# Mutations in a minibinder against a plasmid stabilization protein

The target is a plasmid stabilization protein from the Patescibacteria group.

Target sequence: MSWRVFVASSATKFVQRLPRKDATRIKFVLEKELSRDPYAGDIKKLAGEDNVWRRRVGSYRIFFEVYPVFQEVRVFDIERRGSNTY

Starting binder sequence: MNSLDKAAEELGKLFGISEENVEEMKEYISENPNISDEELLEYFRQFFMKMWSEERFKKGERTRSKKKRRRFRRRLRAFMKEARKLVKEYR

Predicted starting complex, target first:
């Protein structure tokens, strides 16, 4: 059973600017891992939301929505942990 | 039967849902004639949430503000309150 994965353009652009090794790993998660099982890996459901999750991948966090009725996953944000740390 | 189509139509009018999306909801009802009220309401919930998410995807918004998320949750609650009422009324 596979899930259709949609990635917001801002998240795609974020990945395009990453170092090659990081981008390769994130792309693999987006293209293969989420479509196979959006609930796998280091995930956390965000409080106060019915269908919003966060997946940690190294120093990055992937935020996505899950729609079981439609078997869709929608990635709306990706950020680097500690990006505002000096 | 056709009465549940009226629920989808009224939800569309109340919440400004496009004719295309209302037709999609009516097609789902038609394809699932034995759907329970609980299942139909969960479909409506996810449809509304997904429709809202697609608008944000088109705009390329990175993160929803706390204020916008609160506003969305209030709209979703209102939508589901009407959905429950209309499904009972037209079942």
């Amino acid at each position: 059973m596979s899930w259709r994965v949609f990635v917001a353009s801002s998240a795609t652009k974020f990945v395009q600017r990453l170092p090659r090794k990081d981008a390769t790993r994130i792309k693999f998660v987006l293209e293969k891992e989420l479509s196979r099982d959006p609930y796998a890996g280091d995930i956390k459901k965000l409080a106060g939301e019915d269908n919003v999750w966060r997946r940690r991948v190294g120093s990055y966090r992937i935020f996505f929505e899950v729609y079981p009725v439609f078997q869709e996953v929608r990635v709306f944000d990706i950020e680097r942990r500690g990006s505002n740390t000096y | 039967m056709n009465s549940l189509d009226k629920a989808a139509e009224e939800l569309g009018k109340l919440f400004g849902i496009s004719e295309e999306n209302v037709e999609e909801m009516k097609e789902y009802i038609s394809e699932n004639p034995n759907i329970s009220d609980e299942e139909l309401l969960e479909y409506f919930r996810q449809f509304f949430m997904k429709m809202w998410s697609e608008e944000r995807f088109k705009k390329g918004e990175r993160t929803r503000s706390k204020k916008k998320r609160r506003r969305f949750r209030r709209r979703l609650r209102a939508f589901m309150k009407e959905a429950r009422k209309l499904v009972k009324e037209y079942r």

All structures and binding outcomes here are computed predictions, not measurements.

## Round 1: Met51Gly, Arg56Met, Phe57Trp

In the starting binder, the first template, Phe57 packs against target Ala8, Arg74, Val75 and Phe76, Arg56 grazes target Glu65, and Met51 has no stable contact. These mutations are predicted to be roughly neutral for binding, and the template stays. Trp57 additionally reaches target Phe6, a gain perhaps offset by binder Arg62 losing its salt bridge to target Asp77.

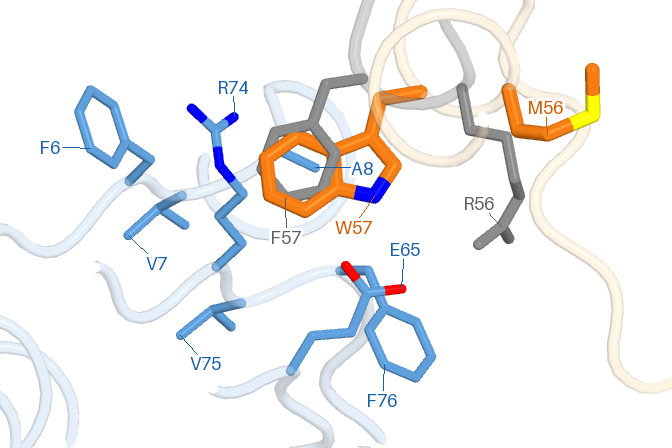
Phe57Trp and Arg56Met (old side chains gray, new orange) near target Phe6, Glu65 and Phe76 (blue). Throughout, dashed lines are the polar contacts of just the one model drawn; the text follows the consensus of the predictions, so the two can differ.

## Round 2: Arg45Tyr, Phe47Tyr, Arg62Gln, Arg64Gln

Binder Arg45, Arg62 and Arg64 form salt bridges with target Asp50, Asp77 and Glu65, respectively, while Phe47 rests on target Phe70. Adding these mutations is expected to weaken binding. Tyr47 keeps its packing and Gln62 hydrogen-bonds to target Ser10, but this apparently cannot replace the lost charge pairs.

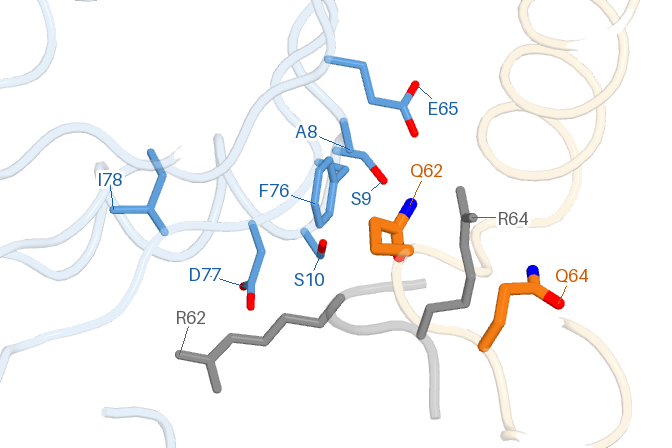
Arg62Gln and Arg64Gln near target Ser10, Glu65 and Asp77.

## Round 3: Glu42Lys, Arg45Ile, Glu61Ile

Binder Arg45 pairs with target Asp50, Glu42 brushes target Val69, and Glu61 has no lasting partner. The predicted consequence is weakened binding. Ile45 loses the salt bridge, the probable cause, since contacts at the other mutated positions are unchanged.

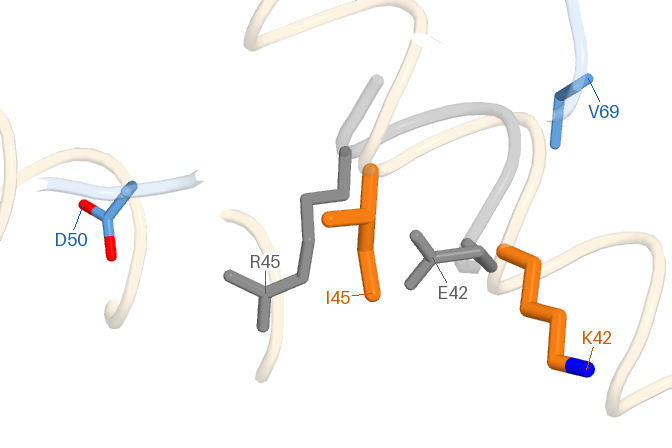
Glu42Lys and Arg45Ile near target Asp50 and Val69.

## Round 4: Lys50Asn, Phe57Leu, Glu61Pro

Binder Lys50 lies against target Tyr67 and Phe70 and pairs with target Glu72, close to the like-charged target Arg74. Phe57 covers the patch around target Phe76, and Glu61 is free. The predicted effect is much weaker binding. No reliable pose emerges; the shorter Asn50 and Leu57 may leave both surfaces poorly covered.

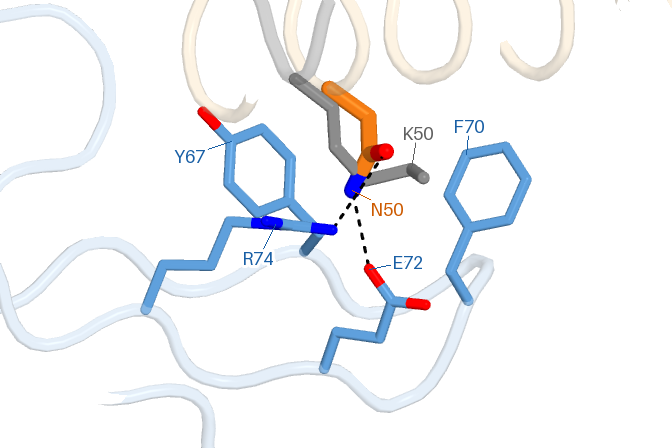
Lys50Asn near target Tyr67, Phe70, Glu72 and Arg74.

## Round 5: Tyr43Phe, Gln46Leu, Met49Val, Arg62Asn

Binder Tyr43 and Gln46 pack against target Val69 and Phe70, with Gln46 hydrogen-bonding to that valine's backbone. Met49 contacts target Asp50, Asn51 and Tyr67, and Arg62 pairs with target Asp77. Introducing these mutations is predicted to lower binding sharply. The pose is uncertain, but leucine's inability to make a side-chain hydrogen bond may contribute.

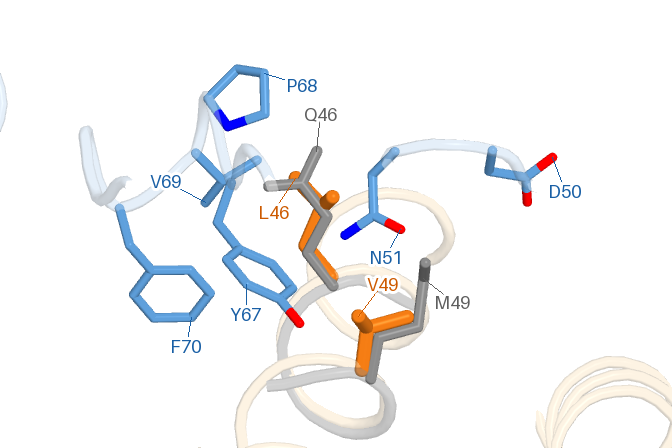
Gln46Leu and Met49Val, overlaid on the template pose, near target Tyr67 and Val69.

## Round 6: Lys50Glu, Phe57Ile, Glu61Lys, Arg69Met

Binder Lys50 and Arg69 pair with target Glu72 and Glu49, Phe57 meets target Phe76, and Glu61 is unengaged. Relative to the template, this set is predicted to be very detrimental to binding. The variant cannot be placed confidently. Glu50 could repel target Glu72, and Met69 cannot form a salt bridge.

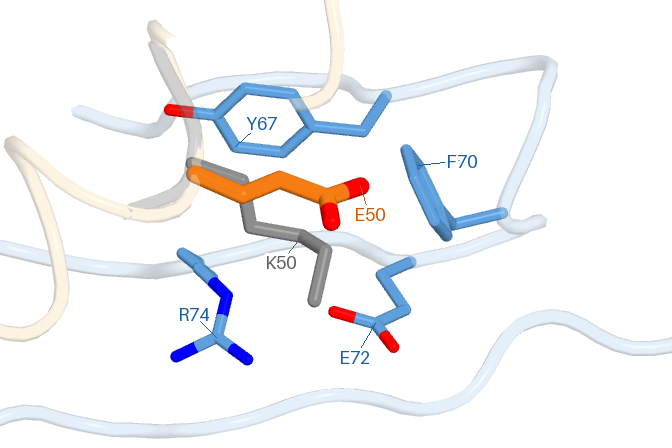
Lys50Glu, overlaid on the template pose, near target Glu72 and Arg74.

## Round 7: Tyr28Lys, Lys50Pro, Arg64Tyr, Arg73His

Binder Tyr28 grazes target Val69, while Lys50, Arg64 and Arg73 pair with target Glu72, Glu65 and Glu49. These mutations are expected to make binding far weaker. No dependable pose results; proline probably distorts helix 3, the binder's main contact helix, compounding the removal of charged partners.

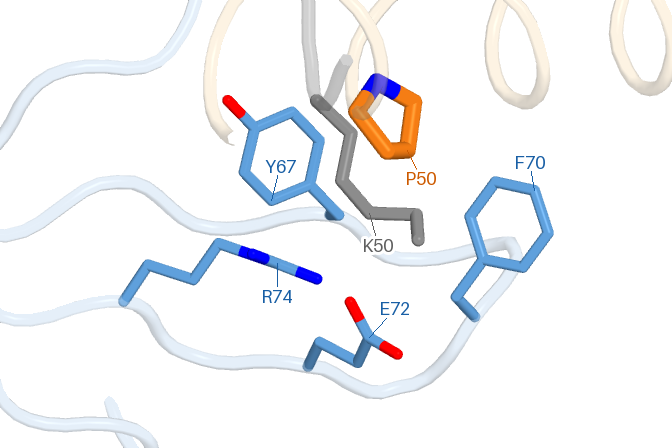
Lys50Pro near target Tyr67, Phe70 and Glu72.

## Round 8: Arg45Tyr, Arg62Gln, Arg64Asn, Arg69His

These binder arginines pair, in order, with target Asp50, Asp77, Glu65 and Glu49. The expected consequence is greatly weakened binding. Tyr45 hydrogen-bonds to target Asp50, but the salt bridges disappear, as does the packing of binder Lys50 against target Arg74. This acidic surface seems to prefer positive partners.

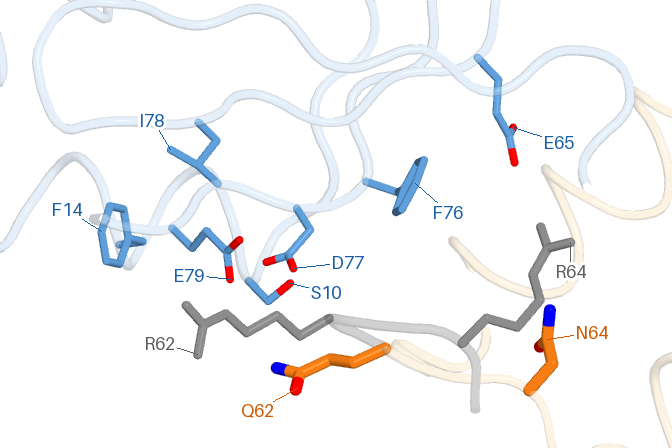
Arg62Gln and Arg64Asn near target Ser10, Glu65 and Asp77.

## Round 9: Gly60Leu, Arg64Ala, Arg73Lys

Binder Gly60 skims target Ser10, and Arg64 and Arg73 pair with target Glu65 and Glu49. The modelled effect is that binding gets weaker. Lys73 hydrogen-bonds to the backbone of target Gly48 and binder Thr63 settles against target Phe76, apparently too little to repay the lost salt bridges.

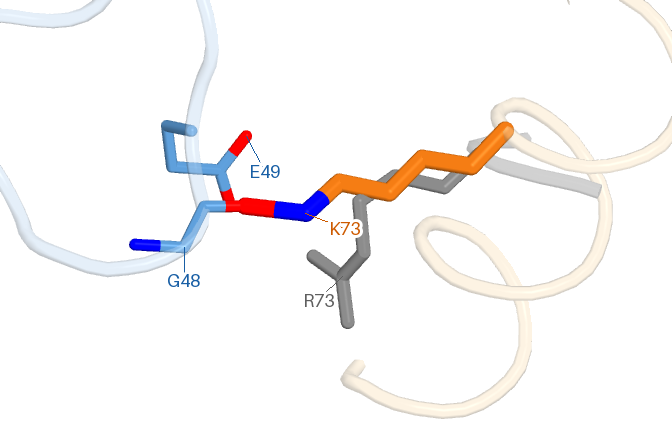
Arg73Lys near target Gly48 and Glu49.

## Round 10: Phe47Val, Lys50Tyr, Ser53Gln, Gly60Leu

Binder Phe47 and Lys50 contact target Phe70, Ser53 hydrogen-bonds to target Glu65, and Gly60 skims target Ser10. Introducing this set is expected to lower binding greatly. Without a trustworthy pose, contacts cannot explain the loss.

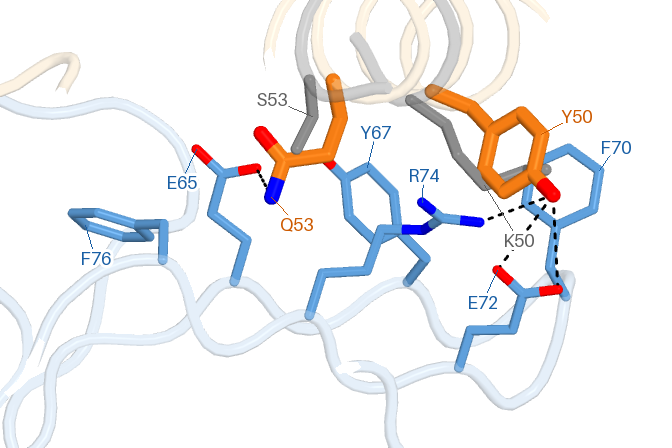
Lys50Tyr and Ser53Gln near target Glu65, Tyr67 and Phe70.

## Round 11: Phe47Lys, Lys50Ile, Phe57Glu

Binder Phe47 rests on target Phe70, Lys50 sits among target Tyr67, Phe70, Glu72 and Arg74, and Phe57 covers target Ala8 and Arg74 through Phe76. These mutations are predicted to be beneficial for binding, and the variant becomes the template.

The pose shifts. Lys47 still meets target Phe70, Ile50 packs against target Tyr67 and Phe70, and Glu57 touches target Ala8 and hydrogen-bonds to the backbone of target Ser9. Binder Arg64 gains salt bridges to target Asp77 and Glu79. Isoleucine gives up a charge pair but plausibly suits the aromatic rings and relieves repulsion from target Arg74, although no mutation is tested alone.

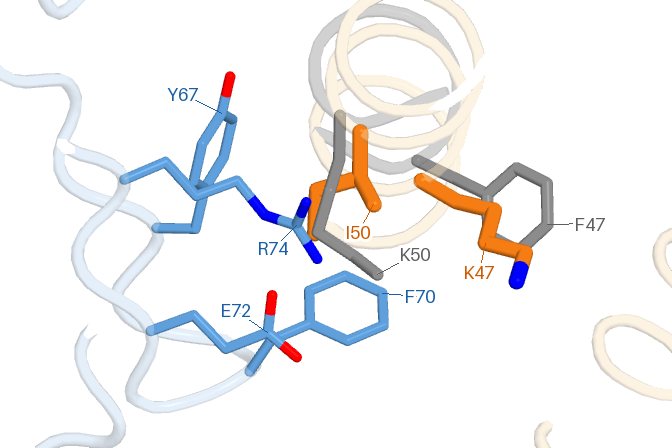
Lys50Ile and Phe47Lys near target Tyr67, Phe70 and Arg74.

## Round 12: Gln46Tyr, Met49Glu, Glu57Ile, Arg73Lys

In the new template, Gln46, Glu57 and Arg73 hydrogen-bond to the target backbone at Val69, Ser9 and Gly48. Arg73 also pairs with target Glu49, and Met49 contacts target Asn51 and Tyr67. Adding these mutations is expected to make binding much weaker. The pose is unresolved; lost backbone bonds and a new negative charge near target Asp50 are possible causes.

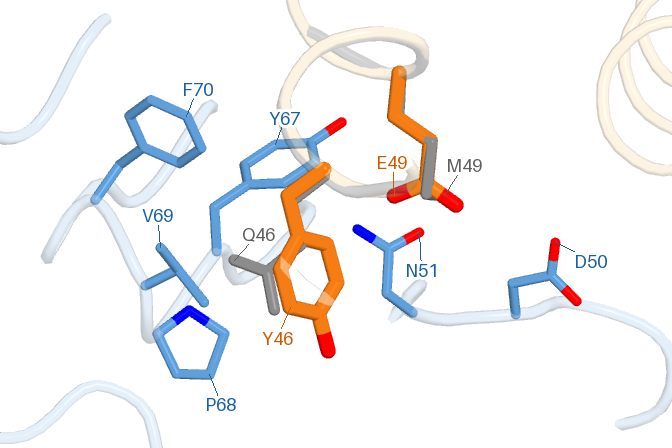
Gln46Tyr and Met49Glu, overlaid on the template pose, near target Asp50, Tyr67 and Val69.

## Round 13: Arg45His, Gln46Met, Arg64Pro, Arg73Leu

Binder Arg45 now only brushes target Asp50, Gln46 bonds to target Val69, Arg64 pairs with target Asp77 and Glu79, and Arg73 with target Glu49. The computed consequence is severely weakened binding. No convincing pose remains, perhaps because polar anchors are removed across the interface.

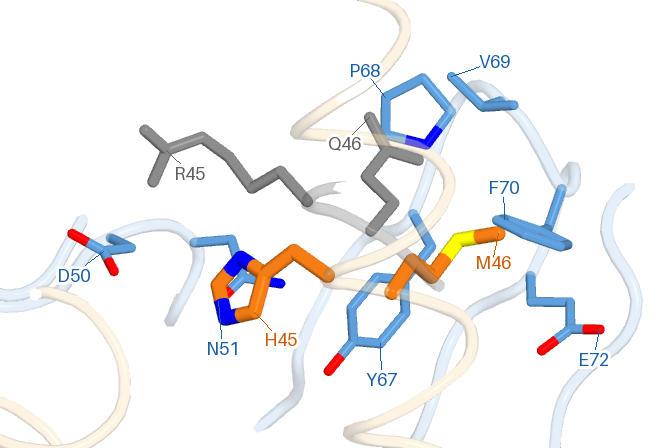
Gln46Met and Arg45His, overlaid on the template pose, near target Asp50 and Val69.

## Round 14: Gln46Lys, Met49Val, Thr63Val, Leu76Phe

Binder Gln46 and Met49 lie against target Tyr67, while binder Thr63 and Leu76 graze target Phe76 and Asp50. Binding is predicted to get far weaker. The placement is unreliable, but lysine may not reproduce glutamine's backbone bond, and Val49 is a poor helix former.

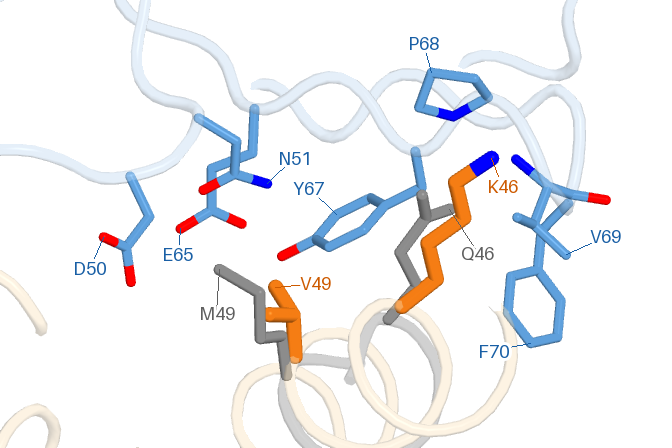
Gln46Lys and Met49Val, overlaid on the template pose, near target Tyr67 and Val69.

## Round 15: Tyr43Ile, Lys47Val, Thr63Ile

Binder Tyr43 covers target Val69 and Phe70, Lys47 meets the same phenylalanine, and Thr63 grazes target Phe76. Introducing these mutations is predicted to lower binding steeply. Val47 and binder Tyr28 pack against target Phe70 and Ile63 against target Phe76, yet Ile43 scarcely reaches its partners. Losing the tyrosine ring may outweigh the added packing.

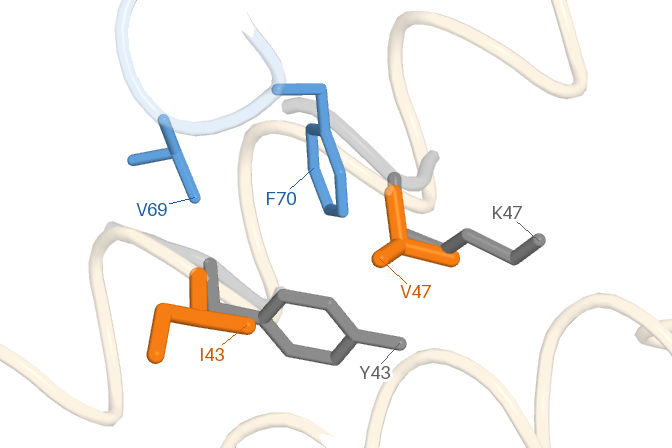
Tyr43Ile and Lys47Val near target Val69 and Phe70.

## Round 16: Tyr43Arg, Ile50Lys, Glu57Lys

Binder Tyr43 and Ile50 both contact target Phe70, and Glu57 bonds to target Ser9. Relative to the template, these mutations are predicted to be highly detrimental to binding. No clear pose is found. Charged side chains may disrupt the hydrophobic packing, and Lys50 could restore repulsion from target Arg74.

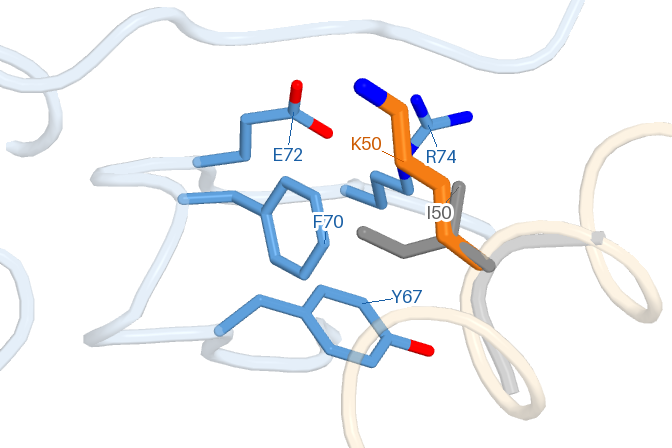
Ile50Lys, overlaid on the template pose, near target Tyr67, Phe70 and Arg74.

## Round 17: Met49Gln, Trp52Gly, Ser53Arg, Thr63Arg

Binder Met49 contacts target Asn51 and Tyr67, and Trp52 has no stable partner. Ser53 lightly touches target Glu65, Tyr67 and Arg74, and Thr63 grazes target Phe76. Adding these mutations is expected to make binding tighter, and all are carried into the template.

Gln49 stays against target Tyr67, Arg53 pairs with target Glu65 and lies on target Phe76, and Arg63 packs against target Phe63 and Phe76. Binder Arg62 now touches target Asp77, which loses its salt bridge to Arg64, and Glu57 loses its hydrogen bond. Arginine's reach and charge plausibly suit this mixed aromatic and acidic surface, though the individual contributions remain unknown.

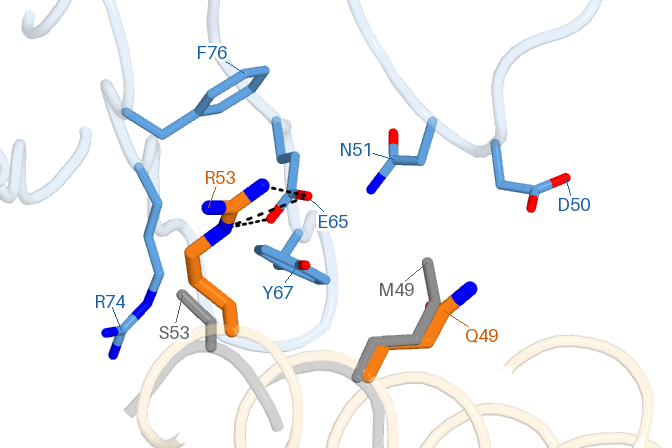
Ser53Arg and Met49Gln near target Glu65, Tyr67 and Phe76.

## Round 18: Glu42Arg, Lys47Asp, Arg53Lys

Binder Glu42 brushes target Val69, Lys47 lies on target Phe70, and Arg53 engages target Glu65 and Phe76. The predicted consequence is greatly weakened binding. The pose is uncertain, but aspartate may pack poorly against an aromatic ring, and lysine lacks arginine's flat guanidinium group.

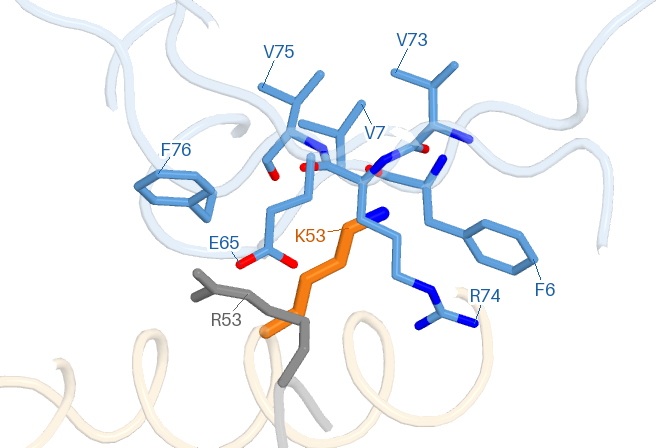
Arg53Lys, overlaid on the template pose, near target Glu65 and Phe76.

## Round 19: Gln46Trp, Glu54Gln, Arg69His

Binder Gln46 bonds to the backbone of target Val69, Glu54 pairs with target Arg74, and Arg69 rests against target Glu49. The expected effect is that binding gets much weaker. No reliable complex emerges; tryptophan may crowd the glutamine site, and neutral Gln54 cannot keep the salt bridge.

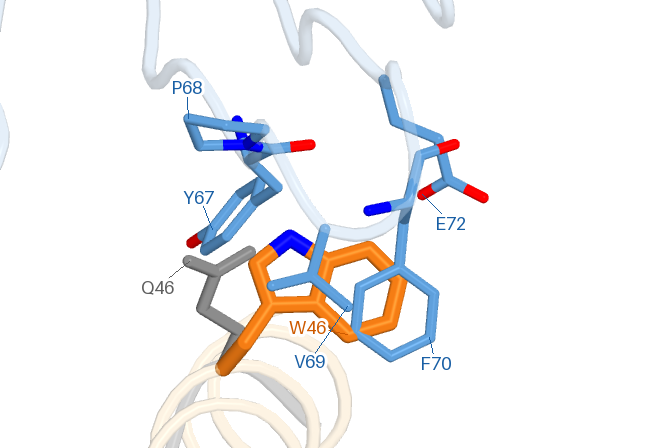
Gln46Trp, overlaid on the template pose, near target Tyr67, Val69 and Phe70.

## The final design and what the predictions favor

The best design comes from round 17 and carries Phe47Lys, Met49Gln, Lys50Ile, Trp52Gly, Ser53Arg, Phe57Glu and Thr63Arg. It is predicted to bind far better than the starting binder, with a confidently modelled interface.

Final binder sequence: MNSLDKAAEELGKLFGISEENVEEMKEYISENPNISDEELLEYFRQKFQIMGREEREKKGERRRSKKKRRRFRRRLRAFMKEARKLVKEYR

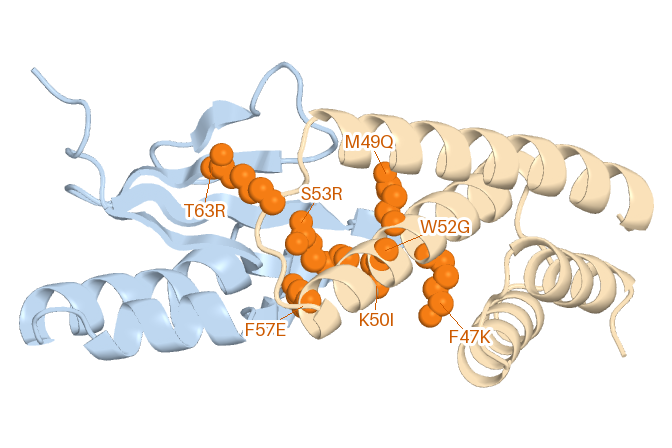
The final complex, with the target pale blue, the binder pale orange and mutated side chains as orange spheres.

The predictions favor a binder helix that covers target Tyr67, Val69 and Phe70, using tyrosine at 43, long side chains at 47 and 49, hydrophobic isoleucine at 50, and glutamine at 46 to hydrogen-bond to the target backbone. Every variant that replaces Tyr43 or Gln46 is predicted to bind far more weakly, although each carries other mutations too.

Around this core, they favor complementary charge: binder Arg53 and Arg56 at target Glu65, Glu54 at target Arg74, and Arg69 and Arg73 at target Glu49 and Asp50. Arginines at binder loop positions 62 and 63 add packing against target Asp77, Phe63 and Phe76. The predictions disfavor combinations that strip arginines facing the target's acidic residues, put proline within the contact helix, place valine or an acidic residue at 47 or 49, or return positive charge to position 50.